# Fitting a nanobody to a helix-turn-helix protein

The target is a helix-turn-helix protein from Alphaproteobacteria, possibly a single domain of it. The site spans its first helix, nearby loops and strands toward its C terminus. Every structure and binding verdict here comes from computation, not experiment.

Target: MTPQQCKAARAMLGLSQDGLAKRSGVAVSSIIPFEKGQRAPRNATLAAIRTALEAAGVEFIEENGGGAGVRLRR

Starting nanobody: EVQLVESGGGLVQAGGSLRLFCAASGFTLSSVDTAWLRQAPGKRREWVALIDKDGDTNYADSVKDRFTISRDNAKNTVSLQMNSLKPEDTAIYFCARAGDGLSELWGQGTQVTVSS

Modelled complex:
């Protein structure tokens, strides 16, 4: 999951960075620099964010088969 | 009261250009992140482009270098310039906001049809 995919996913869900922090259990101070491309979070942190976004209804599209993207399951 | 309205869609030939607009009422686009989404017939809704409240832009790989998102704070609009259009870009295009955990908000959409 790239910074761009994270920003796109939470925008599709109507979530602020604080809203994503609440859903994922991750501090907003980890989300902000990740989305800015300034710092890579630990794998556990990245997994928590991804899990929260997927649970809310997002699918991440892998680069193989048309490039990285995001779509809604429904 | 709170509303997003998309416009600017139409029929265009492959290789052509089209500019979409998203107008907000009841809130200020400069205070939220704004995304363009699209949904082709029989497909799920997918992300196209995003402009955050700081003005940074991001694009899906499928539209990178062909589409440009921008925001006009004075008019409270976001636009999507679409160049080098392909038949695969045919879809209903929606704008959506993300700001503070409010309910998702998007407009009715505007149809873009790219003929070969």
């Amino acid at each position: 999951m790239t910074p761009q995919q994270c920003k796109a996913a939470r925008a599709m869900l109507g979530l602020s960075q604080d809203g994503l922090a609440k859903r994922s259990g991750v501090a907003v101070s980890s989300i902000i620099p990740f989305e800015k491309g300034q710092r890579a979070p630990r794998n556990a942190t990245l997994a928590a964010i991804r899990t929260a976004l997927e649970a809310a209804g997002v699918e991440f599209i892998e680069e193989n088969g048309g490039g990285a993207g995001v779509r809604l399951r429904r | 009261e709170v509303q997003l309205v998309e416009s600017g869609g139409g029929l265009v030939q492959a290789g052509g250009s089209l500019r979409l607009f998203c107008a907000a009422s009841g809130f200020t686009l400069s205070s939220v992140d704004t995304a363009w989404l699209r949904q082709a017939p029989g497909k799920r809704r997918e992300w196209v482009a995003l402009i955050d409240k700081d003005g940074d832009t991001n694009y899906a790989d499928s539209v990178k270098d062909r589409f440009t998102i921008s925001r006009d704070n004075a008019k409270n609009t976001v636009s999507l310039q679409m160049n080098s259009l392909k038949p695969e870009d045919t879809a209903i295009y929606f704008c959506a906001r993300a700001g503070d955990g409010l309910s998702e908000l998007w407009g009715q959409g505007t149809q873009v049809t790219v003929s070969s």

Numbering is sequential along each chain, not by an antibody scheme. Initially, the binder's framework lies along target V70 to R73, CDR1 and CDR2 meet target R10 and K7, and CDR3 sits near target G14.

## Trial 1

Problem: Should we avoid N to V at position 58, R to V at 97 and L to I at 102?

Solution: Not necessarily; predicted binding holds level, and the starting design remains the running best. In CDR2, V58 still packs against target Q4 but cannot make asparagine's hydrogen bond to target K7. In CDR3, position 97 still grazes the target, while 102 loses its faint contact.

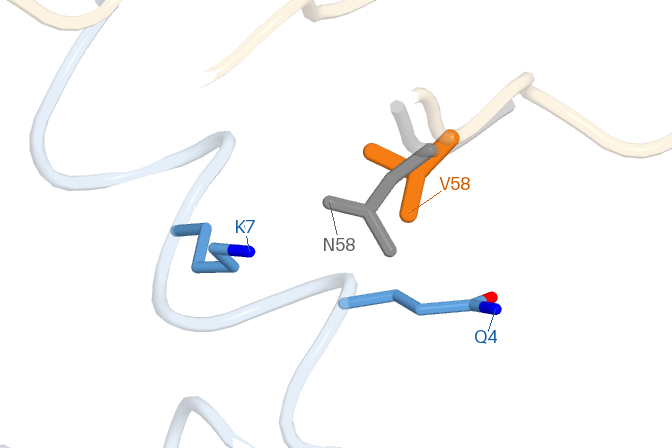
N to V at position 58 near target Q4 and K7, with the old side chain gray, the new one orange and target residues blue. Throughout, dashed lines are the polar contacts of just the one model drawn; the text follows the consensus of the predictions, so the two can differ.

## Trial 2

Problem: Is binding enhanced by L to Q at position 50, R to L at 97 and G to V at 101?

Solution: No, predicted binding is greatly diminished, and no reliable complex emerges. CDR2's L50 rests against target K7, while the CDR3 positions only brush the target. Polar glutamine may suit lysine's hydrocarbon stem poorly, but any of these mutations could be responsible.

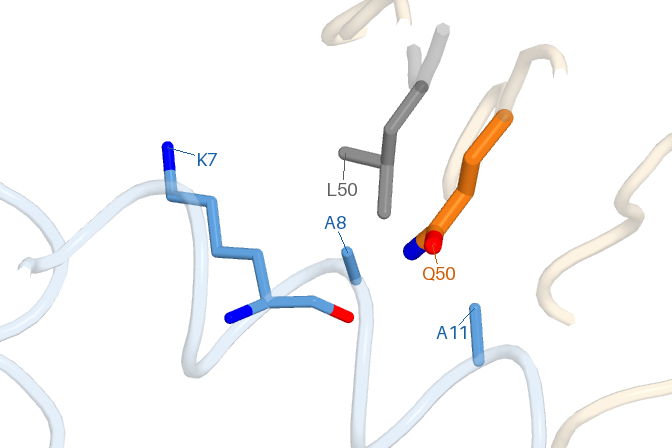
L to Q at position 50, with target K7, A8 and A11.

## Trial 3

Problem: If the running best acquires D to L at position 54 and A to N at 98, which way does binding move?

Solution: Sharply downward, by prediction, with the docking left uncertain. Leucine cannot keep CDR2's salt bridge from D54 to target K36. Asparagine may also crowd the spot where CDR3's A98 meets target A11 and G14.

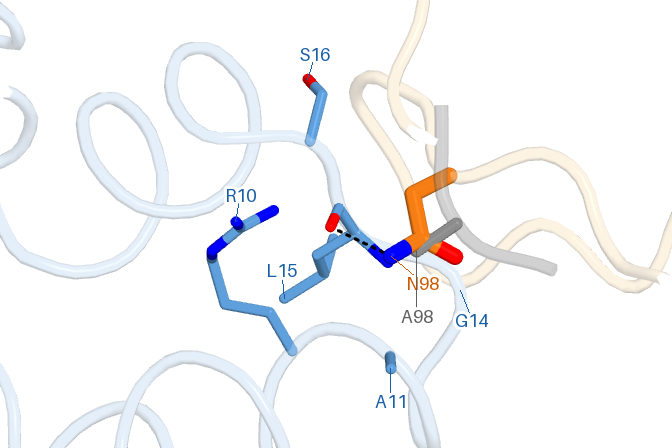
A to N at position 98, with target R10, A11 and G14 to S16.

## Trial 4

Problem: Should we avoid A to W at position 35, G to N at 99 and D to Q at 100?

Solution: Yes, as a set; predicted binding drops steeply, leaving no dependable placement. CDR1's A35 skims target A11, and the CDR3 pair lies lightly near target S16. Tryptophan may be too large, though its effect is not isolated.

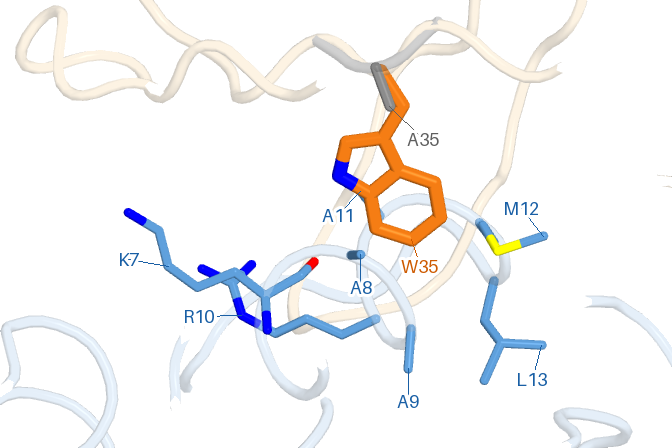
A to W at position 35, overlaid on the earlier pose beside target K7 to L13.

## Trial 5

Problem: Is binding enhanced by A to F at position 35 and G to R at 99?

Solution: No, it is predicted to be essentially unaltered. F35 packs against target A11 and M12, so a ring can fit here, while R99 only grazes target G14. The salt bridges from binder D33 to target R10 and binder D54 to target K36 disappear, perhaps offsetting the added packing.

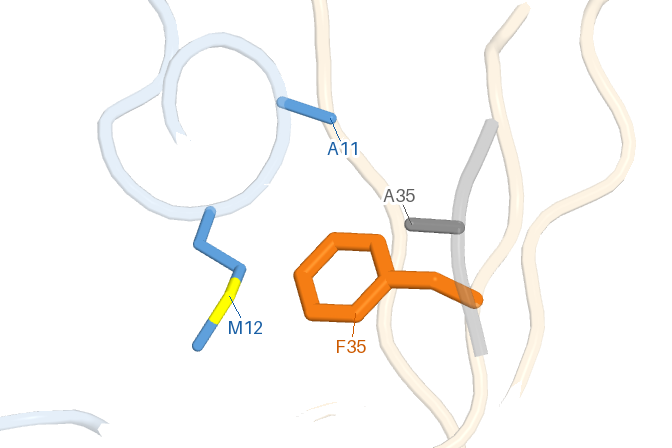
A to F at position 35, with target A11 and M12.

## Trial 6

Problem: Suppose the running best acquires D to K at position 33 and G to R at 101. Where does binding go?

Solution: Far downward in the prediction, with no credible pose. CDR1's D33 pairs with target R10, so lysine plausibly turns attraction into repulsion. Replacing G101, near target G14 to S16, may also restrict CDR3.

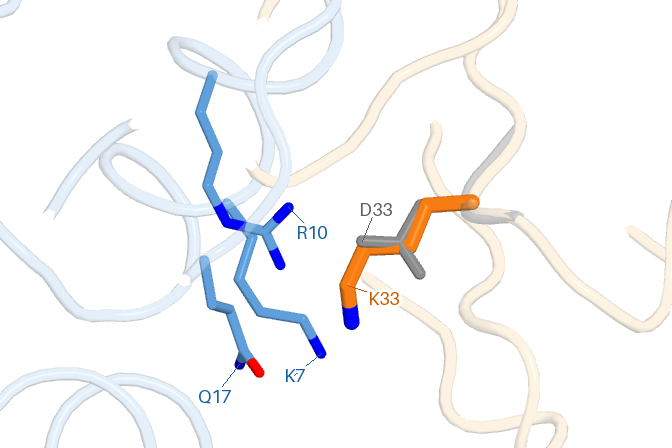
D to K at position 33, overlaid on the earlier pose with target K7, R10 and Q17.

## Trial 7

Problem: Should L to N at position 102 be avoided?

Solution: No, it boosts predicted binding and becomes the running best. CDR3's L102 only brushes target G14, and N102 makes no steady contact, so contacts do not explain the gain. A polar side chain may simply suit this loop position better.

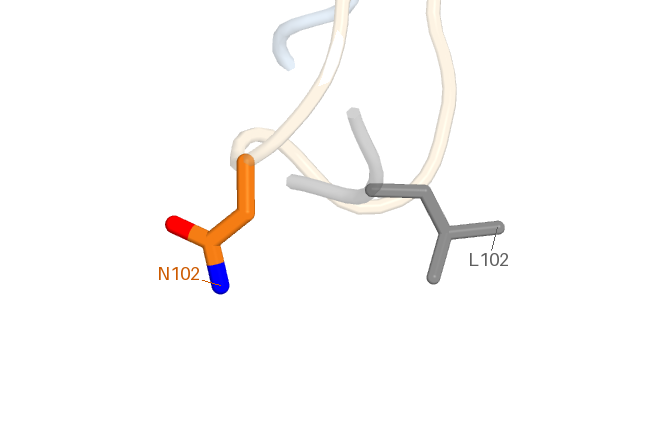
L to N at position 102, with no target residue close enough to draw.

## Trial 8

Problem: Is binding enhanced by A to L at position 98?

Solution: No, predicted binding is much diminished. In the running best, A98 packs against target R10 and A11. Leucine reaches target A11 and G14 to S16, but the pose shifts and framework R44 loses its salt bridge to target E59. The extra bulk apparently displaces the binder.

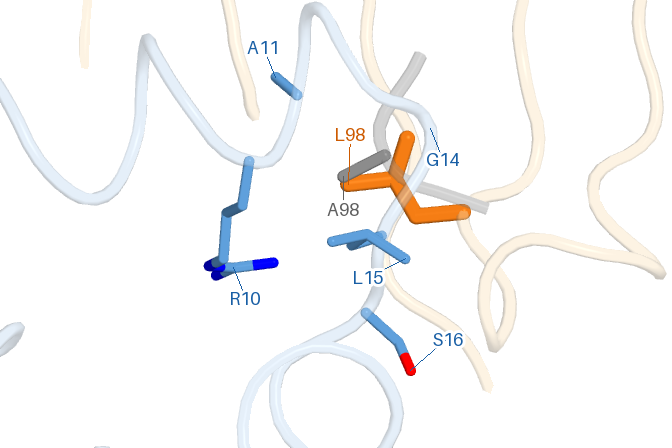
A to L at position 98, with target R10, A11 and G14 to S16.

## Trial 9

Problem: Imagine adding L to M at position 50, D to W at 52 and A to E at 98. Which way does binding move?

Solution: Steeply downward, the prediction says, and no convincing complex forms. CDR2's L50 and D52 both engage target K7, and tryptophan cannot preserve D52's salt bridge. Glutamate also enlarges position 98, where leucine alone fares badly.

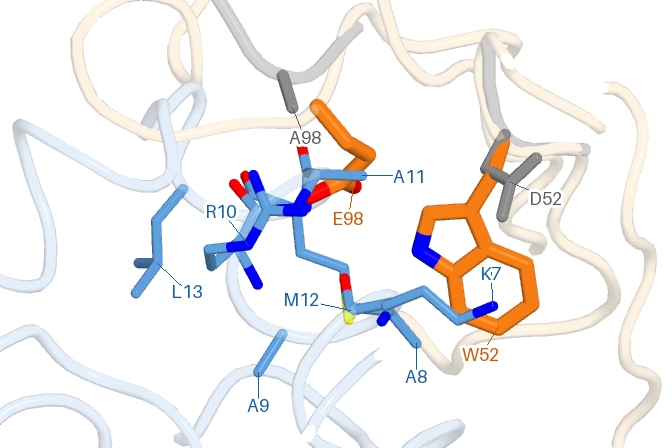
A to E at position 98 and D to W at 52, overlaid on the earlier pose beside target K7 to L13.

## Trial 10

Problem: Should A to S at position 98 be avoided?

Solution: Not necessarily; it is predicted to be neutral and is not kept here. Alanine's packing gives way to light contact with target R10, A11, G14 and L15. Compared with leucine, this suggests that small size matters more than hydrophobicity.

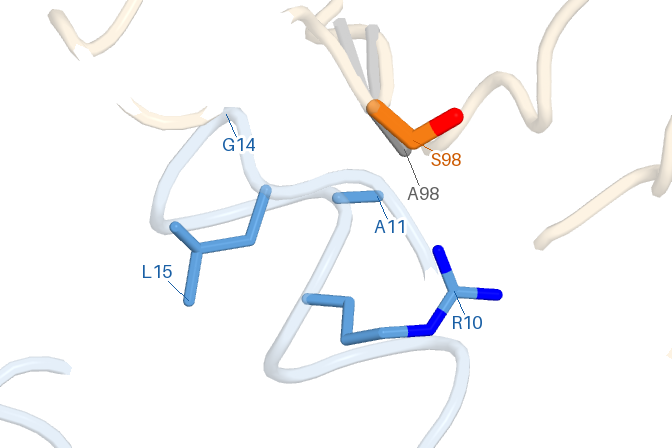
A to S at position 98, with target R10, A11, G14 and L15.

## Trial 11

Problem: Is binding enhanced by N to Y at position 58, A to S at 96 and G to H at 99?

Solution: No, predicted binding is diminished. Y58 packs against target Q4 and K7 without the hydrogen bond, and CDR3's position 96 still skims target A11. H99 loses glycine's backbone hydrogen bond to target S16, and binder E104 leaves target L13. Earlier changes at 58 and 99 are tolerated, so the cause is unclear.

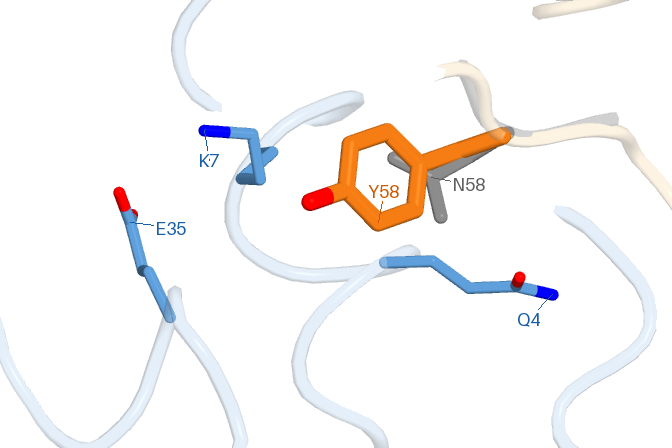
N to Y at position 58, with target Q4, K7 and E35.

## Trial 12

Problem: If the running best takes L to N at position 50 and Y to D at 59, where does binding head?

Solution: A long way down, by prediction. In CDR2, D59 gains a hydrogen bond through its backbone to target Q4, where tyrosine makes only slight contact. However, N50 hardly reaches target K7, and binder N58 loses its hydrogen bond there. A looser hold on that lysine may explain the drop.

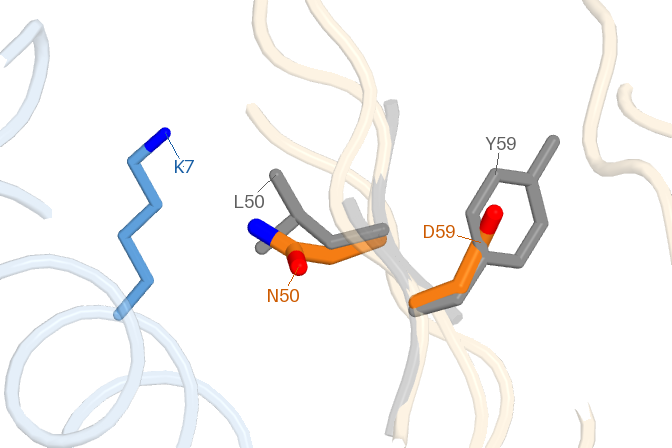
L to N at position 50 and Y to D at 59 near target K7, with the old binder overlaid on the new pose.

## Trial 13

Problem: Should we avoid D to Y at position 33, D to Q at 54 and G to N at 101?

Solution: Yes, together they cut predicted binding severely and leave the pose unresolved. Tyrosine removes D33's unfavorable charge near target E35, but also its salt bridge to target R10. D54 now only grazes target K36, and losing G101 may again constrain CDR3.

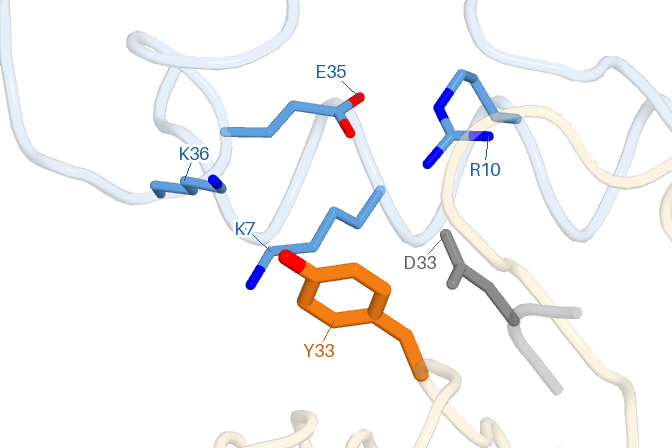
D to Y at position 33, with target K7, R10, E35 and K36.

## Trial 14

Problem: Is binding enhanced by L to E at position 50 and K to T at 53?

Solution: No, predicted binding falls heavily, with no trustworthy pose. Glutamate might seem a natural partner for target K7, but it gives up leucine's nonpolar packing. CDR2's K53 only brushes target Q17, making position 50 the likelier, though unproven, cause.

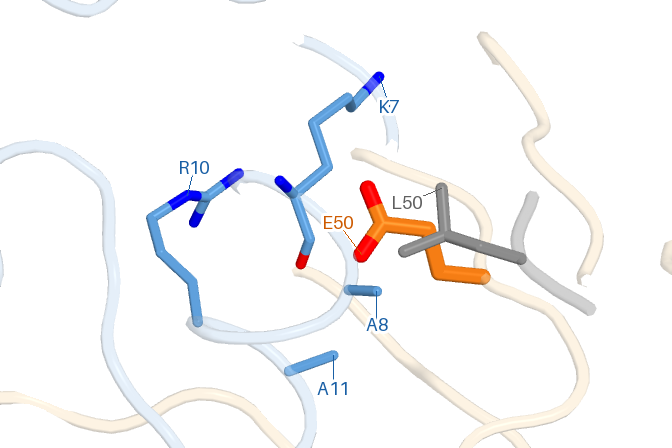
L to E at position 50, with target K7, A8, R10 and A11.

## Trial 15

Problem: Suppose we add A to S at position 98, S to G at 103 and E to R at 104. Which way does binding move?

Solution: Upward, by prediction, and all three CDR3 mutations join the running best. S98 and G103 touch the target lightly, while R104 gives up glutamate's packing on target L13 and salt bridge to target R74. These contacts do not explain the gain. Since S98 alone is neutral, the other mutations or the combination probably matter.

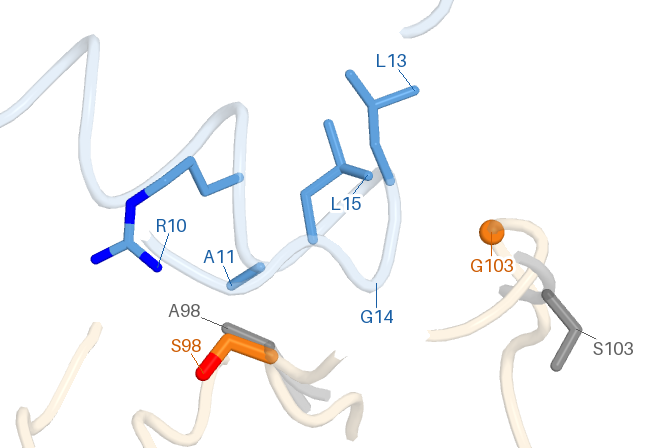
A to S at position 98 and S to G at 103, with target R10, A11 and L13 to L15.

## Trial 16

Problem: Should we avoid D to S at position 100 and L to F at 105?

Solution: No, the pair raises predicted binding and is kept. Where D100 only grazes the target, S100 forms a backbone hydrogen bond with target G14, and binder R104 gains one with target L13. Position 105, also in CDR3, makes no steady contact before or after. The loop may sit better, though neither mutation is tested alone.

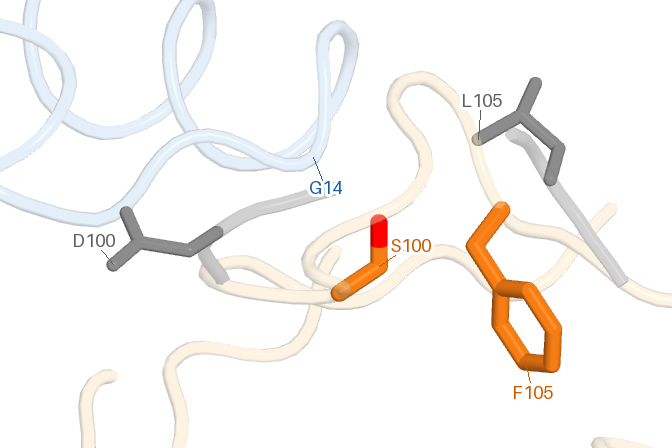
D to S at position 100 and L to F at 105 near target G14, with the old binder overlaid on the new pose.

## What the target wants

The overall best is the trial 16 design, carrying S98, S100, N102, G103, R104 and F105. Its predicted binding is far better than the start's, with a confidently modelled interface.

Final nanobody: EVQLVESGGGLVQAGGSLRLFCAASGFTLSSVDTAWLRQAPGKRREWVALIDKDGDTNYADSVKDRFTISRDNAKNTVSLQMNSLKPEDTAIYFCARSGSGNGRFWGQGTQVTVSS

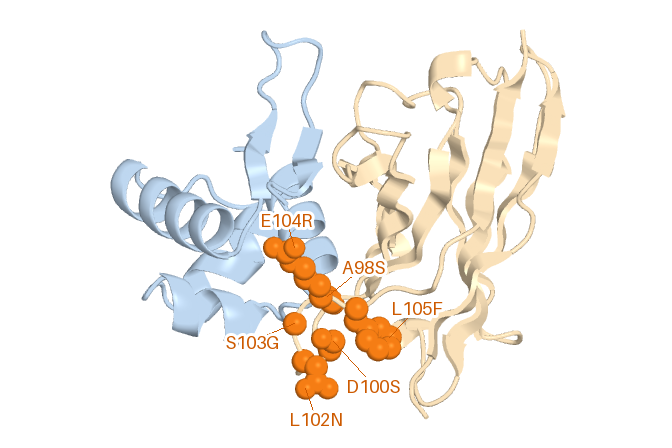
The final complex, with the target pale blue, the binder pale orange and side chains that differ from the start as orange spheres.

The predictions favor keeping the binder's hold on target K7: nonpolar L50 for packing, acidic D52 for the charge and, less critically, N58 for a hydrogen bond. They also favor acidic D33 opposite target R10. These preferences are inferred from combined mutations.

The framework, never mutated here, carries much of the modelled interface. Binder L37, W47 and W106 supply hydrophobic packing on target A8, M12, V70 and L72, and binder R44 pairs with target E59. Binder R45, W47 and D61 make backbone hydrogen bonds to target L72, V70 and A68, respectively.

In CDR3, the predictions favor a small residue at 98, polar asparagine at 102 and a loop that lets G99, S100 and R104 hydrogen-bond to the backbone of target L13 to L15. They disfavor bulk at 98 and, more tentatively, replacing L50, D33 or G101.